The target is a DUF1801 domain-containing protein from a Nanoarchaeales archaeon; the sequence below may be only one domain of it. The binder is a 70-residue minibinder with three helices.

Target sequence: MKHTKFENLDVKREYYKFPKKMQTKMLELREIIFEVANNNKNIGKISETLKWGEPTYQANQSKTGSPIKINYKQEMGTNFSMYVMSSTDLIETFKKNYPKTFYYTGTREVIINSNKKIPRKEIYHCIELALTYKFKETSKKKK

Starting binder sequence: MKLTKKDLKEIRNLLFDLKFDVKPSELSEEEQEAYNYLQDVVRKGNVEVDEDEFEERYDLIEKRIEEAIQ

Folding the sequences together gives this model.
């Protein structure tokens, strides 16, 4: 078995509801998230939960970073998505580093085609940027 | 007030961010009502809304997101 053990059985059940081709690729992305966290002490342990029915990954120890969501819906066809918080500039950063590697929509979505090999180095870097993201708002009041 | 397509996009982004950090069971009754109101606005689209009610409900969700981020 190549996959990190599911401590949260509700998340496990959600993954196994996805179509099998999608399931394999989405589980691969999941493993990369844990790999990034294991290799970066500033991230620490990942909390894996369902939030609003979607697998969600958050770096609890660092208290920083954008959480990451992974999801698939039937209307996405052969694509699945990794999401980051829309209030970040992460999608713009990903576009600058990897303009042709992924398809992007809006300010929160990285679209990954399940029929292609996952670009491991690129997605690893994107995940690390997300999980170490520093929210910069603190000194300014609500406008 | 009449909401633009840009306004609707901003509302969708706000509701999406709420879903990252807050479970439905963690919303107060007032917050749940604000969420439902904003979701209905987005679902209907081309909607004219009361400015004071819209701002109140929008600010409530925005405040909840800020609290969740720490």
């Amino acid at each position: 078995m190549k996959h990190t053990k599911f401590e949260n059985l509700d998340v496990k059940r959600e993954y196994y509801k996805f179509p099998k081709k999608m399931q394999t690729k989405m589980l691969e992305l999941r493993e990369i998230i844990f790999e990034v966290a294991n290799n970066n002490k500033n991230i620490g342990k990942i909390s894996e939960t369902l939030k609003w029915g979607e697998p969600t990954y958050q770096a609890n120890q660092s208290k920083t970073g954008s959480p990451i969501k992974i999801n698939y819906k039937q209307e996405m066809g052969t694509n699945f998505s990794m999401y980051v918080m829309s209030s970040t500039d992460l999608i713009e950063t990903f576009k600058k580093n990897y303009p042709k590697t992924f398809y992007y929509t809006g300010t929160r979505e990285v679209i990954i085609n399940s029929n292609k090999k996952i670009p491991r180095k690129e997605i690893y870097h994107c995940i690390e940027l997300a999980l170490t993201y520093k929210f910069k708002e603190t000194s300014k009041k609500k406008k | 007030m009449k909401l633009t397509k840009k306004d609707l996009k901003e509302i969708r982004n706000l509701l999406f961010d709420l879903k990252f950090d807050v479970k439905p069971s963690e919303l107060s009754e007032e917050e749940q009502e604000a969420y439902n109101y904003l979701q209905d606005v987005v679902r209907k689209g081309n909607v004219e809304v009361d400015e004071d009610e819209f701002e109140e409900r929008y600010d409530l969700i925005e405040k909840r997101i800020e609290e969740a981020i720490q």

The site on the target combines strand residues L50, K51, T56, Q58, K69, Y83 and R108 with loop residues W52, K63, P67, V84, M85, S86, S87, T107 and F135. It offers greasy and aromatic surface, several positive charges and a pair of serines. The starting binder has no modelled pose clear enough to show its contacts.

Structures and outcomes alike are computed, not measured: each verdict on binding is a prediction that rests on how good the modelled interface looks.

### Trial 1: D17E + V22A

D17 sits on the binder's helix 1 and V22 in the loop after it. Both mutations shorten or lengthen a side chain without changing its general character. The old contacts cannot be read. With D17E + V22A, the binder likely ranks below the baseline as a binder, so the starting design stays. The variant has no clear pose either, so contacts do not explain the drop.

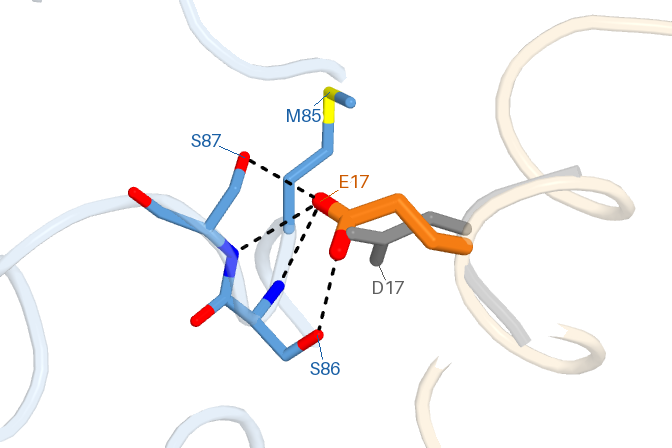
D17E near target residues M85, S86 and S87, with the old side chain in gray, the new one in orange and the target's residues in blue. The close-ups each come from a single predicted structure, whose polar contacts are dashed; the discussion ignores those that don't recur across predictions.

### Trial 2: K23N + D50S

K23 and D50 both sit in binder loops, and neither has a readable contact in the baseline. If K23N + D50S is made, binding to the target is likely to be far better. Both mutations carry forward. The N23 side chain now hydrogen-bonds to the backbone of the target's L50 and W52 and rests against K51, while S50 has no lasting contact. A likely reason is that asparagine's compact polar amide suits exposed backbone beside a lysine, where another positive charge would not. D50S may also contribute.

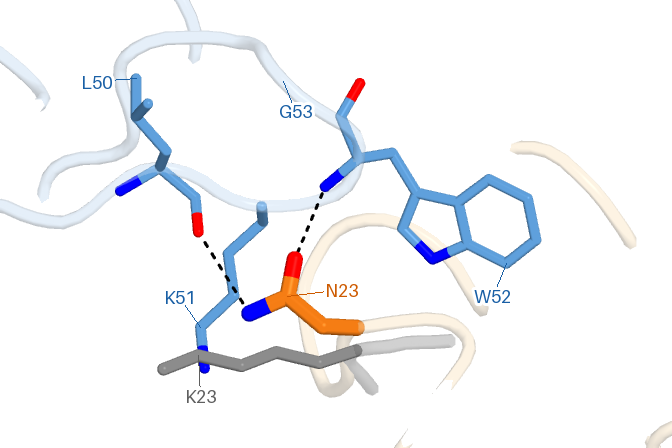
K23N near target residues L50, K51, W52 and G53.

### Trial 3: F16Y + K19R + N23S

On helix 1, F16 packs against the target's Y83 and R108, while K19 lies against W52 and makes a hydrogen bond from its backbone to K69. N23 holds the L50 and W52 backbone. In silico, the F16Y + K19R + N23S variant's affinity declined sharply relative to the baseline, which stays. No reliable pose remains to show new contacts. Serine is shorter than asparagine and may not replace its hydrogen bonds, but the three mutations cannot be separated.

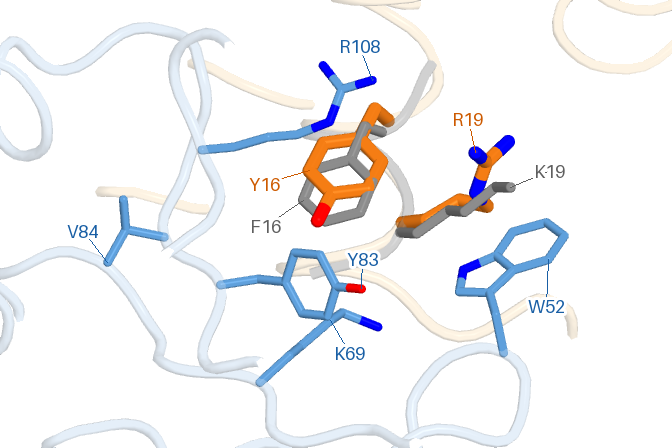
F16Y and K19R near target residues W52, K69, Y83, V84 and R108.

### Trial 4: E26L + E66D

E26, in the loop before helix 2, lightly touches the target's K51. E66, on helix 3, lightly touches T138. For E26L + E66D, predicted binding to the target is lower, and the baseline stays. Both light contacts disappear. Losing a negative charge near K51 may hurt, though contacts this slight do not fully explain the result.

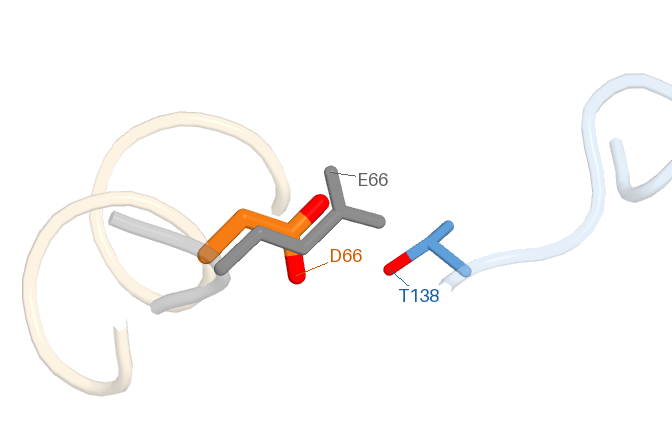
E66D near target residue T138.

### Trial 5: N13F + Y35L

N13, on helix 1, packs on the target's S86, bonds to it through its backbone and also hydrogen-bonds with R108. Y35, on helix 2, packs on W52. With N13F + Y35L, the binder likely ranks far below the baseline as a binder, so neither mutation is kept. The model no longer settles on a clear pose. Phenylalanine cannot offer asparagine's polar group to R108, and leucine has no ring to set against W52; either loss could matter.

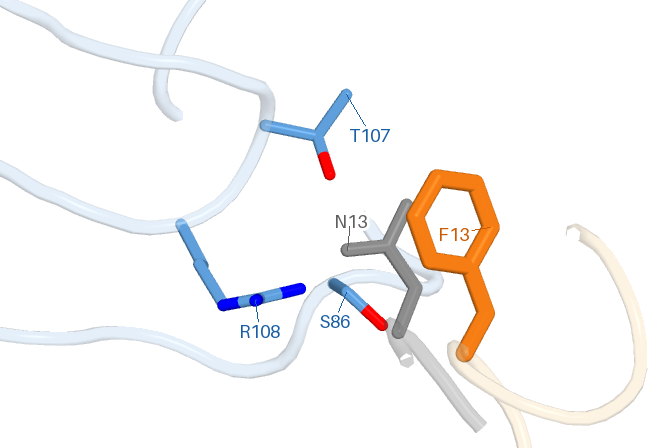
N13F near target residues S86, T107 and R108.

### Trial 6: L27S + I69H

L27, in a loop, makes slight contact with the target's W52. I69, near the end of helix 3, packs on M85 and F135. If L27S + I69H is made, binding to the target is likely to be poorer, and the baseline stays. S27 loses its contact, while H69 keeps M85 but trades F135 for P67. E26 also gains a salt bridge with K51, which evidently does not make up the difference. Replacing two greasy side chains with more polar ones is the probable cost.

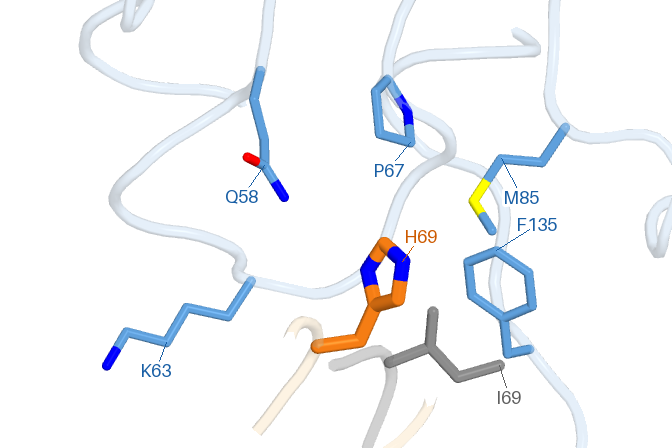
I69H near target residues Q58, K63, P67, M85 and F135.

### Trial 7: D17N + P24F

D17 packs on the target's M85 and S86, and its side chain hydrogen-bonds to both the backbone and the side chains of S86 and S87. P24, in the loop, packs on W52. In silico, the D17N + P24F variant's affinity declined greatly relative to the baseline, which stays. N17 keeps its hold on M85 and S86 but loses both kinds of hydrogen bond to S87. F24 still packs on W52. The loss of aspartate's negative charge is a likely factor, though P24F is not ruled out.

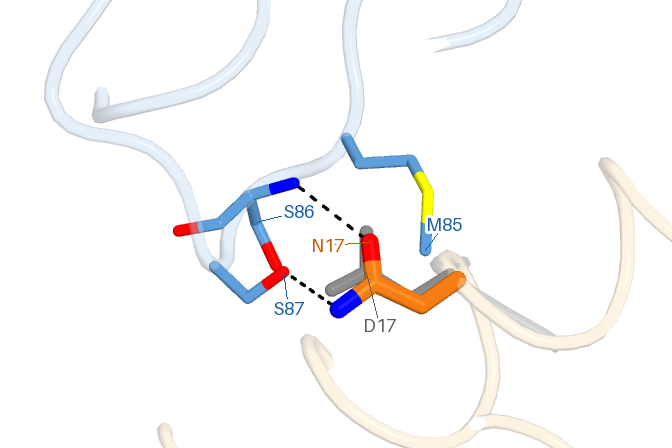
D17N near target residues M85, S86 and S87.

### Trial 8: F20L + A68L + I69P

F20, on helix 1, covers a broad patch of the target: P67, I68, K69, Y83, V84 and M85. On helix 3, A68 has no steady contact and I69 packs on M85 and F135. For F20L + A68L + I69P, predicted binding to the target is steady, and the baseline stays. L20 keeps P67, K69 and M85, L68 touches nothing lasting, and P69 loses its packing. K19 also loses its backbone bond to K69. Leucine is still greasy enough to cover the center of the patch, which may help the binder tolerate these losses.

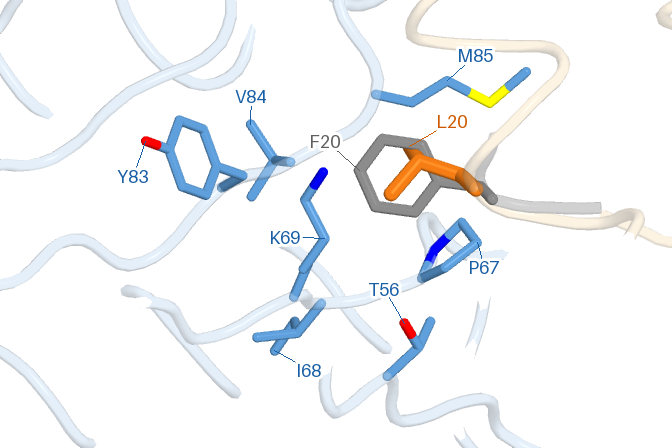
F20L near target residues T56, P67, I68, K69, Y83, V84 and M85.

### Trial 9: F20Y + Y35M

F20 again starts from its broad greasy patch, and Y35 from its packing on the target's W52. With F20Y + Y35M, the binder likely ranks far below the baseline as a binder, which therefore stays. No dependable pose is left to read. Tyrosine brings a polar hydroxyl to a mostly greasy patch, and methionine removes the ring facing W52; the trial cannot say which matters more.

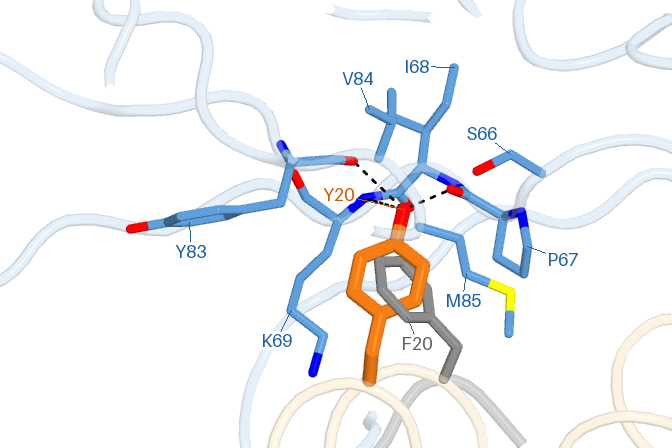
F20Y near target residues S66, P67, I68, K69, Y83, V84 and M85.

### Trial 10: D17T + P24I

D17 bonds with the target's S86 and S87, and P24 packs on W52. If D17T + P24I is made, binding to the target is likely to be much poorer, and the baseline stays. The variant's contacts cannot be read with confidence. Threonine has no negative charge to offer the serines, a probable part of the loss, with P24I as a possible partner.

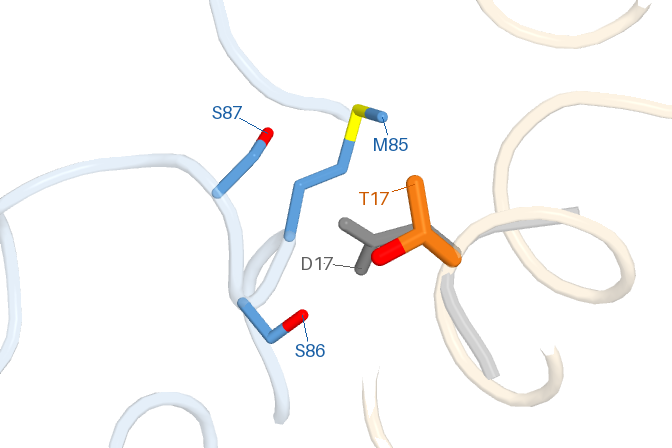
D17T laid onto the earlier design's pose, near target residues M85, S86 and S87.

### Trial 11: D21A + E26D

D21, near the end of helix 1, hydrogen-bonds to the target's K51 through its backbone. E26 touches K51 only lightly. In silico, the D21A + E26D variant's affinity was on par with the baseline, which stays. A21 keeps just a slight contact with K51, and D26 has none that lasts. The aspartate side chain at 21 was not making the bond, which may be why its removal costs little.

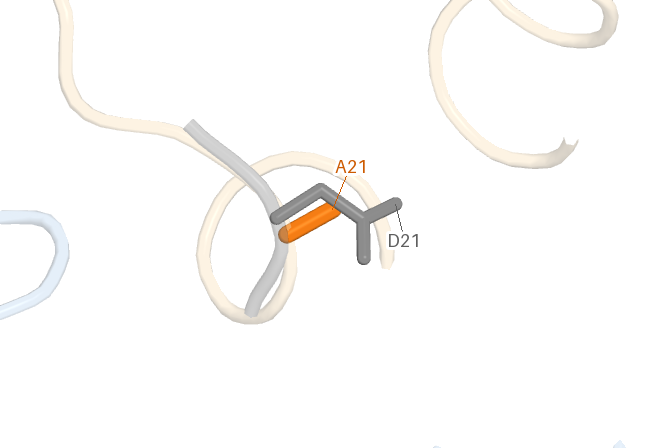
D21A, with no target residue close enough to be drawn.

### Trial 12: F20W + I69T

F20 covers the patch from P67 to K69 and Y83 to M85 on the target, and I69 packs on M85 and F135. For F20W + I69T, predicted binding to the target is far lower, so the baseline stays. The pose is lost. Tryptophan is bulkier than phenylalanine and may not fit this patch, while threonine offers less greasy surface; their effects are not separated.

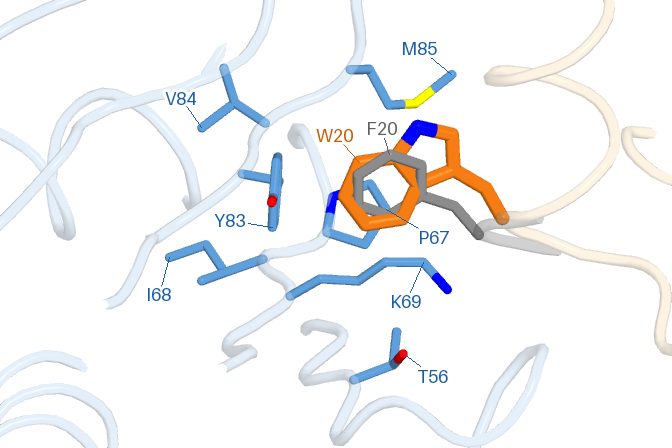
F20W near target residues T56, P67, I68, K69, Y83, V84 and M85.

### Trial 13: F16L + D17S + D21H

Three helix 1 positions change together. F16 packs on the target's Y83 and R108, D17 bonds with S86 and S87, and D21 reaches K51 through its backbone. With F16L + D17S + D21H, the binder likely ranks far below the baseline as a binder, which stays. No clear pose survives. Serine lacks aspartate's charge, and leucine lacks the ring at 16, so several losses may add up.

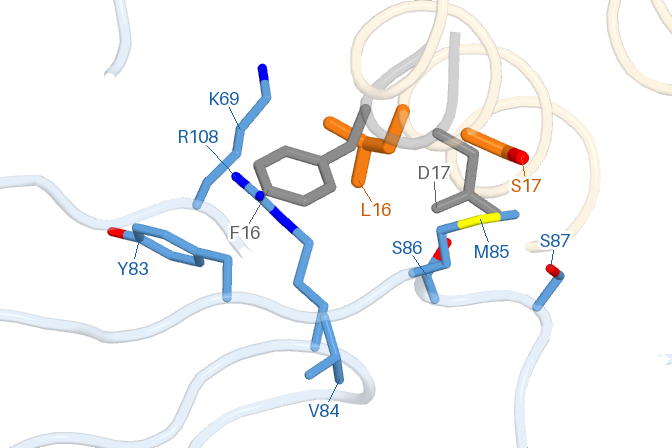
F16L and D17S near target residues K69, Y83, V84, M85, S86, S87 and R108.

### Trial 14: N13S + D17E

N13 and D17 both serve the target's serine loop: N13 at S86 and R108, D17 at M85, S86 and S87. If N13S + D17E is made, binding to the target is likely to be far poorer, and the baseline stays. The new contacts cannot be read. Glutamate keeps the charge but is longer, and serine is shorter than asparagine, so the polar groups may no longer line up with their partners.

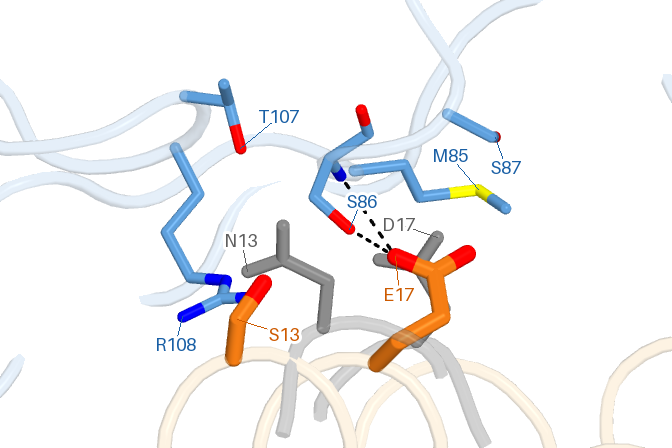
N13S and D17E near target residues M85, S86, S87, T107 and R108.

### Trial 15: D21F + I69R

D21 bonds to the target's K51 through its backbone, and I69 packs on M85 and F135. In silico, the D21F + I69R variant's affinity improved over the baseline, and both mutations carry forward. F21 keeps the backbone bond and adds packing on Q58, P67 and M85. R69 still packs on M85 and F135. The new greasy contact from the ring at 21 is the likelier source of the gain, though I69R came with it.

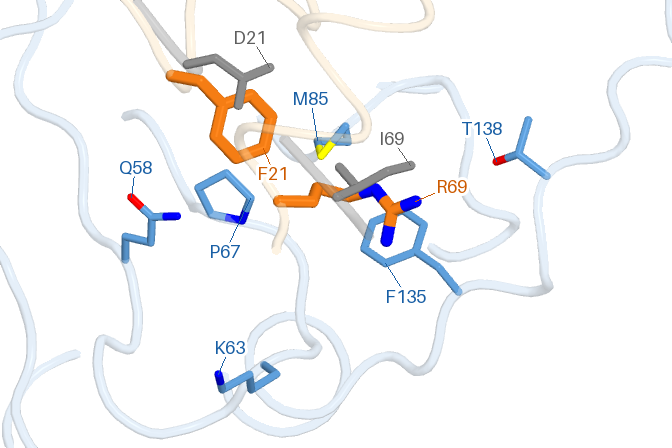
D21F and I69R near target residues Q58, K63, P67, M85, F135 and T138.

### Trial 16: N13M + F21T

N13 makes its contacts with the target's S86 and R108, and F21 packs on Q58, P67 and M85 while bonding to K51. For N13M + F21T, predicted binding to the target is far lower, so the baseline stays. M13 keeps its backbone bond and packing at S86 but loses R108. T21 only brushes K51, and R69 no longer packs on M85. Losing a polar group at 13 and a greasy ring at 21 plausibly both hurt.

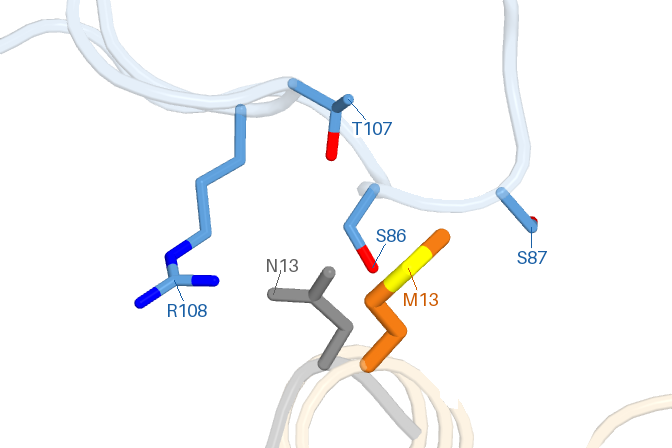
N13M near target residues S86, S87, T107 and R108.

### Trial 17: R12A + F20L + R57M

R12, on helix 1, lightly touches the target's R108. F20 covers its broad patch, and R57, on helix 3, has no steady contact. With R12A + F20L + R57M, the binder likely ranks above the baseline as a binder, and all three mutations carry forward. A12 still grazes R108, L20 keeps P67, K69 and M85, and M57 touches nothing lasting. K19 loses its backbone bond to K69. The contacts therefore do not explain the gain; removing a positive charge near R108 may ease repulsion.

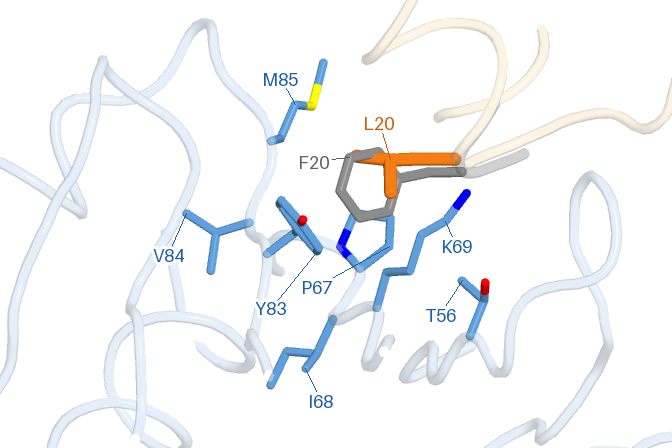
F20L near target residues T56, P67, I68, K69, Y83, V84 and M85.

### Trial 18: E55L + E62D

E55 and E62 are both on helix 3, and neither has a steady contact with the target. If E55L + E62D is made, binding to the target is likely to be comparable, and the baseline stays. L55 and D62 make no steady contact either, which fits the lack of change.

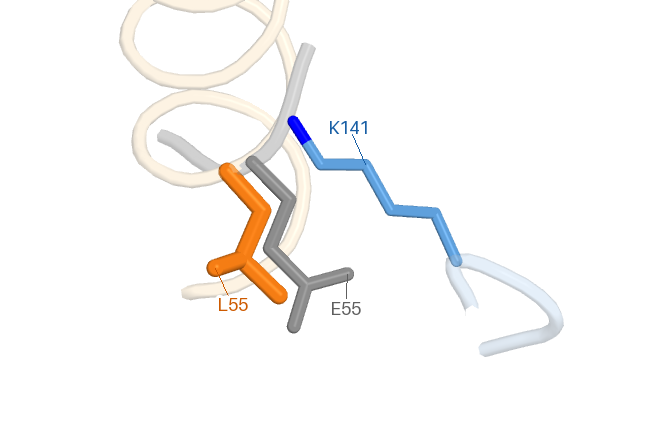
E55L near target residue K141.

### The best design

The best design overall is the one from trial 17, predicted to bind far better than the starting design. It carries R12A, F20L, D21F, K23N, D50S, R57M and I69R.

Final binder sequence: MKLTKKDLKEIANLLFDLKLFVNPSELSEEEQEAYNYLQDVVRKGNVEVSEDEFEEMYDLIEKRIEEARQ

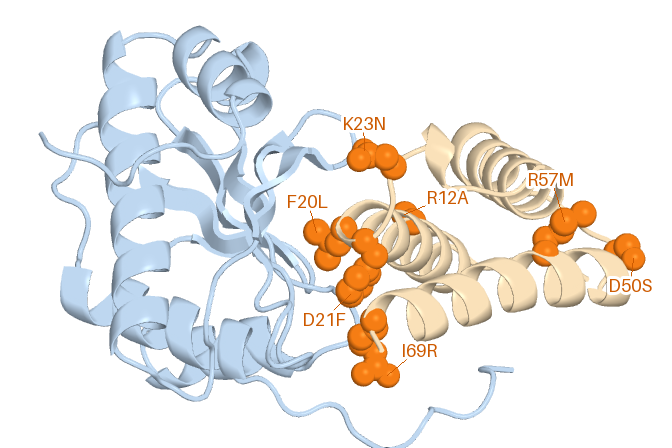
The whole final complex, with the target in pale blue, the binder in pale orange and the side chains that differ from the start as orange spheres.

### What this target wants from a binder

The predictions favor a helix 1 that is polar where it meets the target's serine loop and greasy where it meets P67 and M85. Position 17 favors aspartate: glutamate, asparagine, serine and threonine all appear in poorer variants, though never alone. Position 13 favors asparagine, which reaches S86 and R108; phenylalanine, serine and methionine all come with large predicted losses.

At 16, phenylalanine suits Y83 and R108, but its replacements were only tried in company. Position 20 wants a greasy side chain without extra bulk or a hydroxyl: leucine is tolerated, while tyrosine and tryptophan fall in much poorer variants. Position 21 gains from phenylalanine's packing, although alanine was tolerated when aspartate was the baseline.

In the loop, asparagine at 23 is favored for holding the backbone of L50 and W52. P24 and Y35 give W52 something to pack on, and keeping the ring at 35 looks prudent. Position 69 is less clear: arginine sits in the best design, and proline in a variant that held steady. Helix 3 positions 55 and 62, away from the interface, appear to matter little.